User: The target is a DUF3303 domain-containing protein from Chloroflexota.

Target sequence: MLHMVMLNHTSDNCPGVSIPIRDRVLTMFNTLEEVLSKHSCSLVGSWINKSSHVSFFLVEGPDAHAVDSLIVDFGLAVWNHAVIYPVMEFEQAVTGLPTG

Starting binder: SEDAAAAAAALRRRIRYALMFIDFLAFFFDDIDQEELQEELREAEEGGPDGVLELFDDIMDVLREKGASEDDWETLREFREIIERLLRRDH

Predicted complex (target, then binder):
């Protein structure tokens, strides 16, 4: 199941200005495959908006609890406000709709 | 073979992960032009592991020319080691 994860951090918690936050990002990247596998998740895509300090990660995972545990295990909740949106591709969303 | 197909799929996934984290460098360094980076990411993917590392080395060269600090440089070196390890065939 696909989940869009939105992460928003303050400008003073950005890896651009905070060495401790940079270290957290490096640790996450260094353990990426291990932690993803631990939670039965994979990354599908990512997007950022620099001016708003927002990033989006499209995560394939079994359920939102697994994705939540992943976010916590990566330490992302320490420096981000995180929101998990269960999502589906448009084609999948319309398959269950009545046809006229 | 089945082993070769599984290895190729794993490598493609690791290339995708490496490129996603290189894109994330836009948060680390204001000197990275995000629009230009997107074009370079697409090209690097076609070059496989060598293309990804070449892209990263090009970014390091740009940041060095723009006067990257010692802390920035240490961050970049650590990032490069992690990317290289991710893309490496260790089996």

All structures and binding outcomes here are computed, not measured.

What happens with I15V in the binder's helix 1 and T75S in helix 4?

Advisor: The modelled interface deteriorates, so the starting binder remains the parent sequence. Neither Ile15 nor Val15 steadily contacts the target. Thr75 grazes target Arg22 and Leu26, while Ser75 hydrogen-bonds to Arg22. Elsewhere, binder Ala26 loses its backbone hydrogen bond to target Lys50. Neither mutation can be blamed individually.

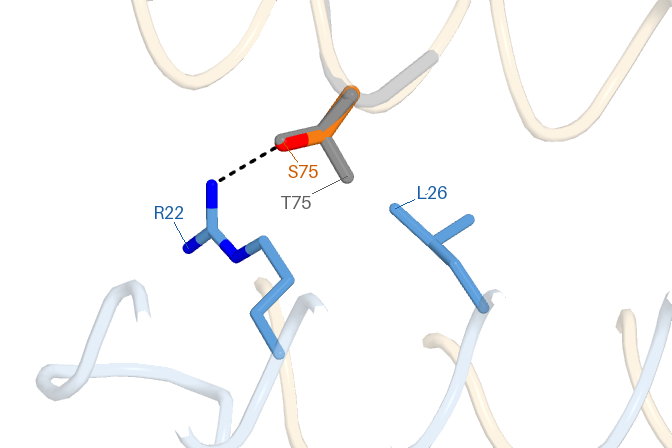
T75S beside target Arg22 and Leu26, with the old side chain gray, the new one orange and target residues blue. The close-ups each come from a single predicted structure, whose polar contacts are dashed; the text counts only contacts that most of the models share.

User: What about M20L in helix 1 with I83F in helix 4?

Advisor: This pair makes the modelled interface deteriorate sharply. Met20 lies along target Leu43, Gly45 and Ser46, and the branched leucine loses Ser46. Phe83 newly reaches target Phe29, but binder Phe27 loses its backbone hydrogen bond to target Gly16.

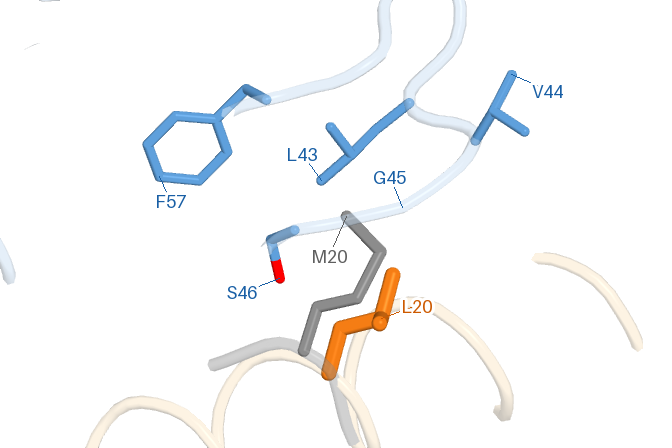
M20L with target Leu43, Gly45, Ser46 and Phe57.

User: And S69P, in a loop?

Advisor: The modelled interface deteriorates greatly. Neither serine nor proline holds a target contact here, yet the backbone bonds to target Lys50 and Gly16 disappear. Proline's rigidity may act indirectly through the binder's shape.

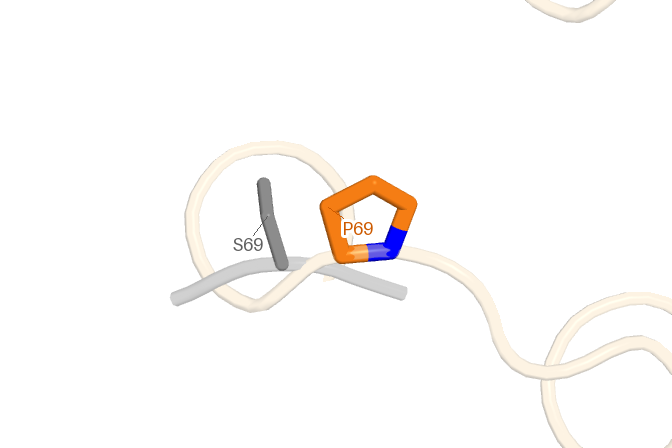
S69P, with no target residue near enough to draw.

User: What does I83F do alone?

Advisor: Again the modelled interface deteriorates severely. Here Phe83, like isoleucine, has no lasting target contact, while binder Phe24 loses target Phe57. The bulkier ring may disturb the packing of the binder's own helices.

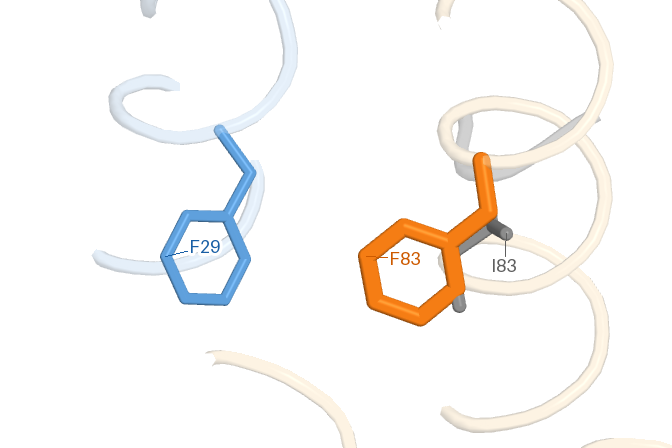
I83F near target Phe29.

User: How does F24Y in helix 1 fare with D71S in helix 4?

Advisor: The variant's modelled interface deteriorates markedly. Phe24 nestles among target Val25, Ile48, Phe57 and Trp79; tyrosine keeps only Val25 and adds Phe29. Its hydroxyl may suit this hydrophobic pocket poorly, though the mutation is not isolated. Binder position 71 skims target Ile19 and Arg22 either way.

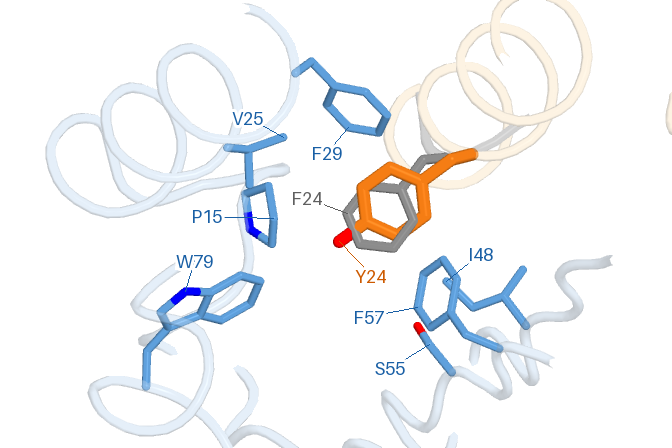
F24Y among target Val25, Phe29, Ile48, Phe57 and Trp79.

User: What about R16I and F21Y, both in helix 1?

Advisor: The modelled interface deteriorates drastically, and the binder cannot be placed reliably. In the parent sequence, Arg16 brushes target Leu43 and Val44, and Phe21 rests against target Phe29. There are no trustworthy new contacts to explain the result.

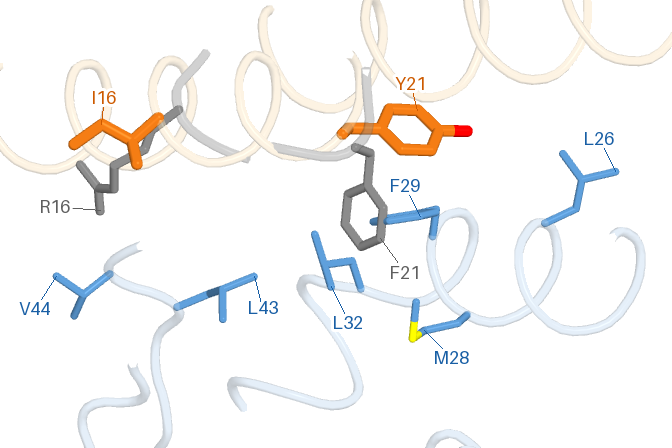
F21Y and R16I with target Phe29, Leu32, Leu43 and Val44.

User: And F29W in a binder loop, with E78L in helix 4?

Advisor: There is a large deterioration in the modelled interface. Binder Phe29 grazes target Arg22 and Lys50, and tryptophan only Arg22. Leu78 keeps target Leu26 and removes a negative charge near target Asp23. That looks helpful, but losing the backbone bonds to target Lys50 and Gly16 may outweigh it.

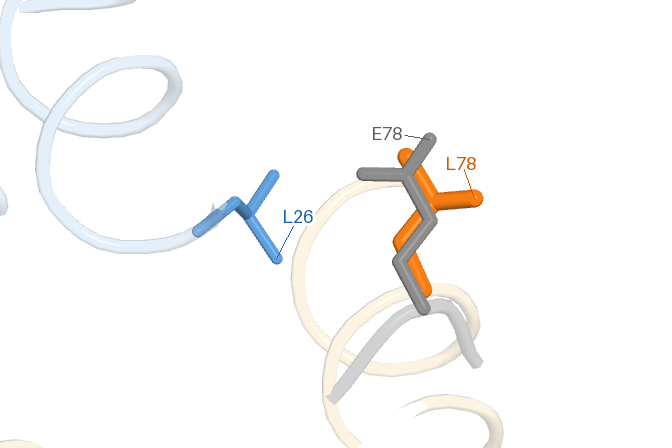
E78L beside target Leu26.

User: What comes of R16E with D71L?

Advisor: The modelled interface deteriorates steeply, leaving no dependable binding arrangement. Both original residues are peripheral, Arg16 near target Leu43 and Val44, and Asp71 near target Ile19 and Arg22. Such light contacts do not explain the size of the effect.

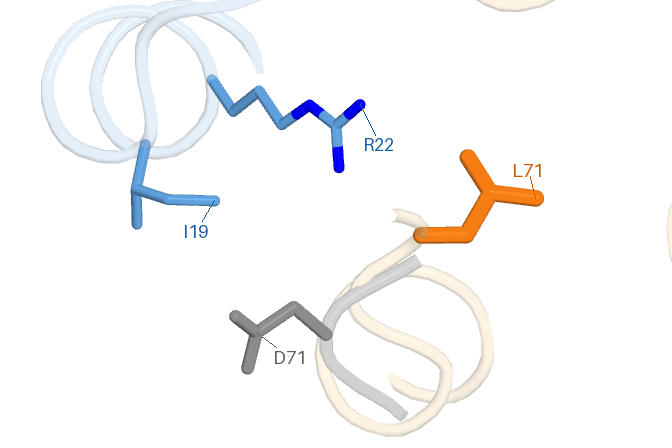
D71L near target Ile19 and Arg22, with the variant overlaid on the parent's pose.

User: How about R14N and F28M, in helix 1?

Advisor: Together they make the modelled interface deteriorate. Arg14's salt bridge to target Glu33 becomes a hydrogen bond from neutral asparagine. Phe28 covers target Pro15, Arg22 and Val25, whereas methionine meets Pro15 and Gly16. Losing either the charge pair or the broad ring could matter.

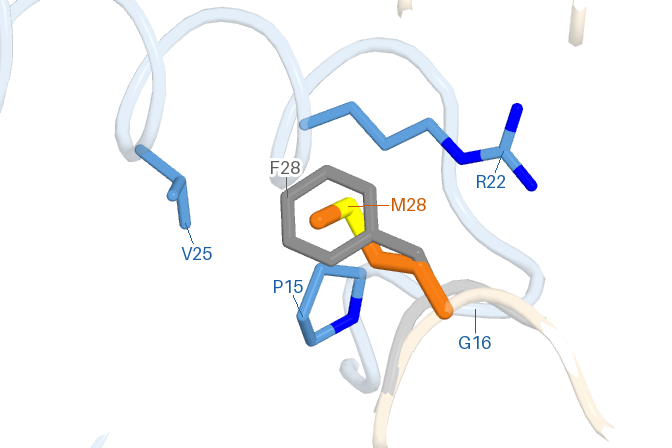
F28M with target Pro15, Gly16, Arg22 and Val25.

User: And F21T with F27H, in the same helix?

Advisor: The modelled interface deteriorates. Thr21 retains the contact with target Phe29. Phe27 fits against target His9, Cys14, Pro15, Ile48, His53 and Ser55, but the smaller, more polar histidine meets only Ile48 and Lys50 and lacks the Gly16 bond. That is a plausible cause, although Thr21 may contribute.

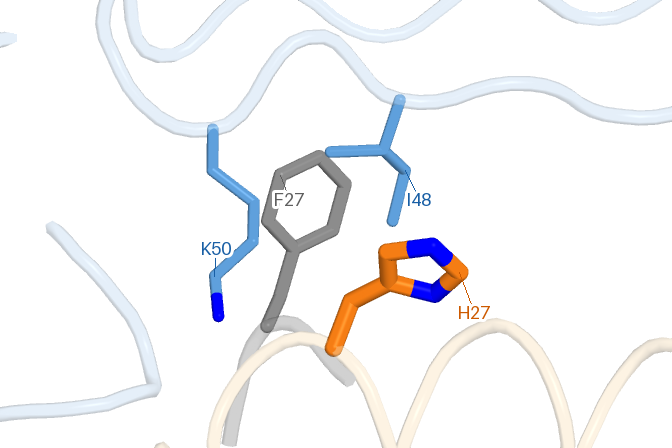
F27H by target Ile48 and Lys50, with the old binder overlaid on the new pose.

User: What do D72P and E78Y do in helix 4?

Advisor: With these, the modelled interface deteriorates. Pro72 gives up aspartate's salt bridge to target Arg22 and may strain the helix. Tyr78 touches target Leu26, as glutamate does. Farther away, binder Arg14 loses its salt bridge to target Glu33.

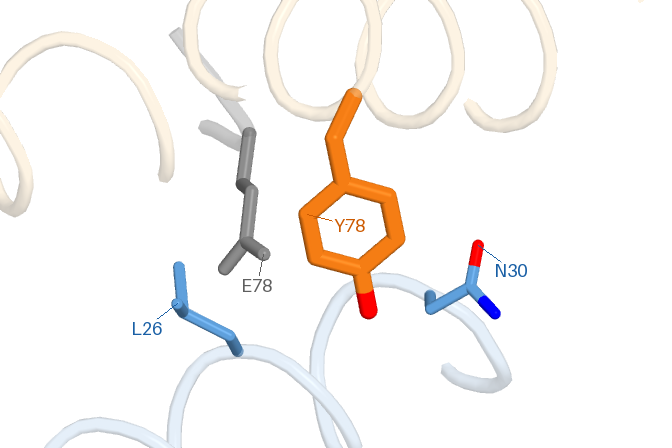
E78Y near target Leu26 and Asn30.

User: What about R16L and A26Y, in helix 1?

Advisor: The modelled interface deteriorates substantially. Leu16 loses arginine's faint target contacts. Tyr26 leans on target Ile48 and Lys50 but lacks alanine's backbone bond to Lys50. A small residue may allow a closer approach, though this pair cannot establish that.

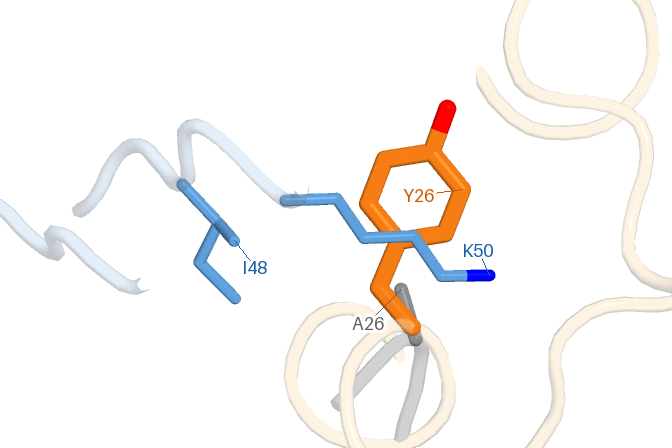
A26Y beside target Ile48 and Lys50.

User: And F27E by itself?

Advisor: This mutation causes a sharp deterioration of the modelled interface. Glutamate touches only target Ile48 and Lys50, giving up the ring's other contacts and the Gly16 bond. As with histidine, the pattern suggests that this pocket prefers a large nonpolar ring.

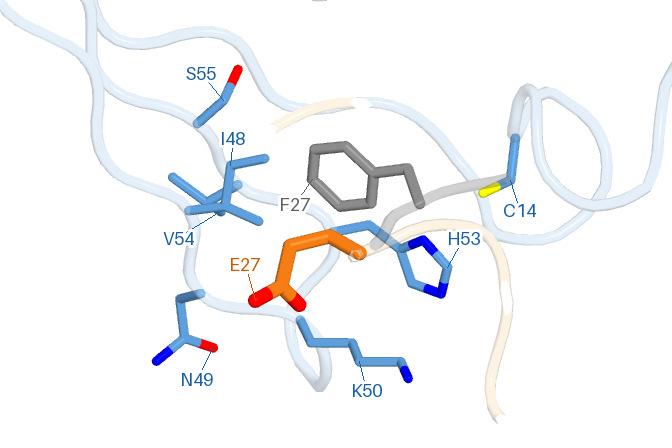
F27E with target Cys14, Ile48, Lys50, His53 and Ser55.

User: What happens with F79L, in helix 4?

Advisor: The modelled interface improves, and this variant becomes the parent sequence. Phe79 contacts target Leu26, while leucine reaches both Leu26 and Phe29, suggesting a better fit against that hydrophobic helix face. Binder Arg89 gains a salt bridge to target Glu34, although binder Tyr17 loses its hydrogen bond to the target's Leu43 backbone.

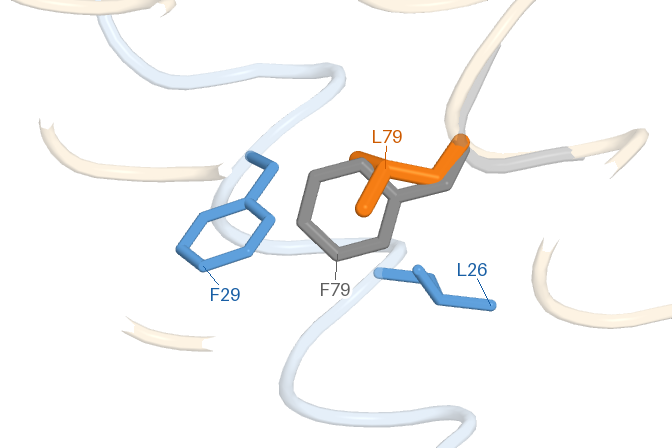
F79L against target Leu26 and Phe29.

User: How about D23M in helix 1 with T75S?

Advisor: The pair improves the modelled interface, and both mutations join the parent sequence. Binder Asp23 hardly reaches target Ser46 and Ile48, whereas methionine lies along Ser46, Trp47 and Ile48. Thr75 hydrogen-bonds to target Arg22 in the F79L parent, but serine only brushes Arg22 and Leu26. Methionine's nonpolar coverage of the strand plausibly helps, though no variant isolates it.

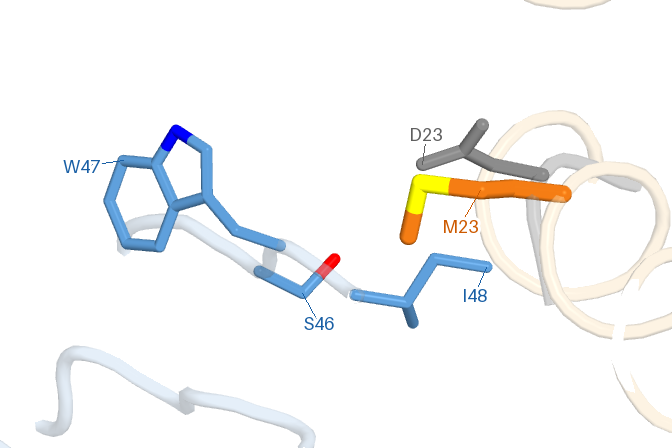
D23M along target Ser46, Trp47 and Ile48.

User: And D72Y?

Advisor: Relative to the new parent sequence, the modelled interface deteriorates. Tyrosine rests against target Arg22 but cannot replace aspartate's salt bridge, and binder Met23 loses its strand contacts. Like the proline variant, this suggests that a negative charge is useful here.

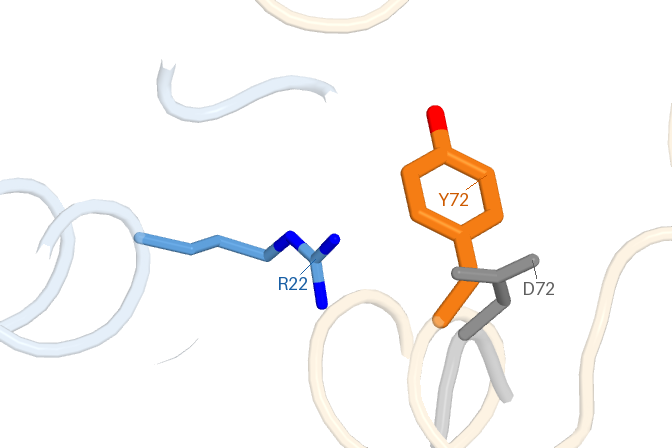
D72Y beside target Arg22.

User: Which design is best overall?

Advisor: The one carrying D23M, T75S and F79L. Its modelled interface is greatly improved over the start and is predicted with confidence.

Final sequence: SEDAAAAAAALRRRIRYALMFIMFLAFFFDDIDQEELQEELREAEEGGPDGVLELFDDIMDVLREKGASEDDWESLRELREIIERLLRRDH

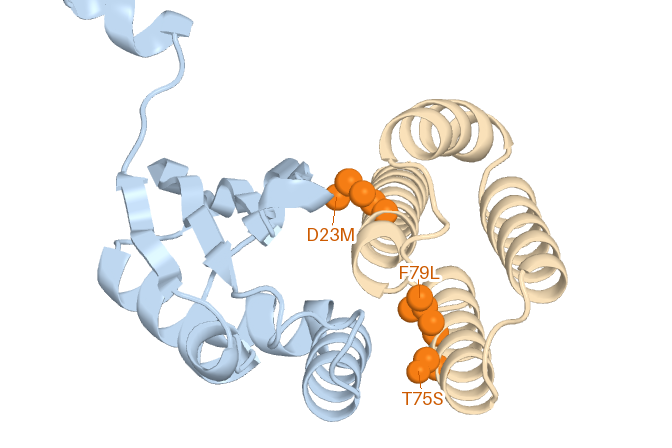
The final complex, with the target pale blue, the binder pale orange and the side chains changed by D23M, T75S and F79L as orange spheres.

User: What does this target want from a binder?

Advisor: The predictions favor a hydrophobic face on helix 1. Binder Phe24 sits against target Ile48 and Phe57, Phe27 fills the pocket by target His9 and His53, and Phe28 covers target Pro15 and Val25. Aromatic Tyr17 and Phe21 meet the target helix around Leu32, while flexible Met20 and Met23 follow the target strand around Ser46. On helix 4, aliphatic Leu79 and Ile82 suit target Leu26 and Phe29.

Around this core, they favor complementary charges, with binder Asp72 facing target Arg22, and binder Arg13, Arg14 and Arg89 facing the target's Glu33 and Glu34 patch. Backbone hydrogen bonds link binder Phe27 to target Gly16, and small Ala26 and the nearby loop to target Lys50.

The predictions disfavor glutamate at binder position 27, tyrosine at 72, proline at 69 and phenylalanine at 83, the last two even without steady target contact. Paired mutations also suggest, less certainly, avoiding extra polarity at 21 and 24, bulk at 26 and replacement of Arg16.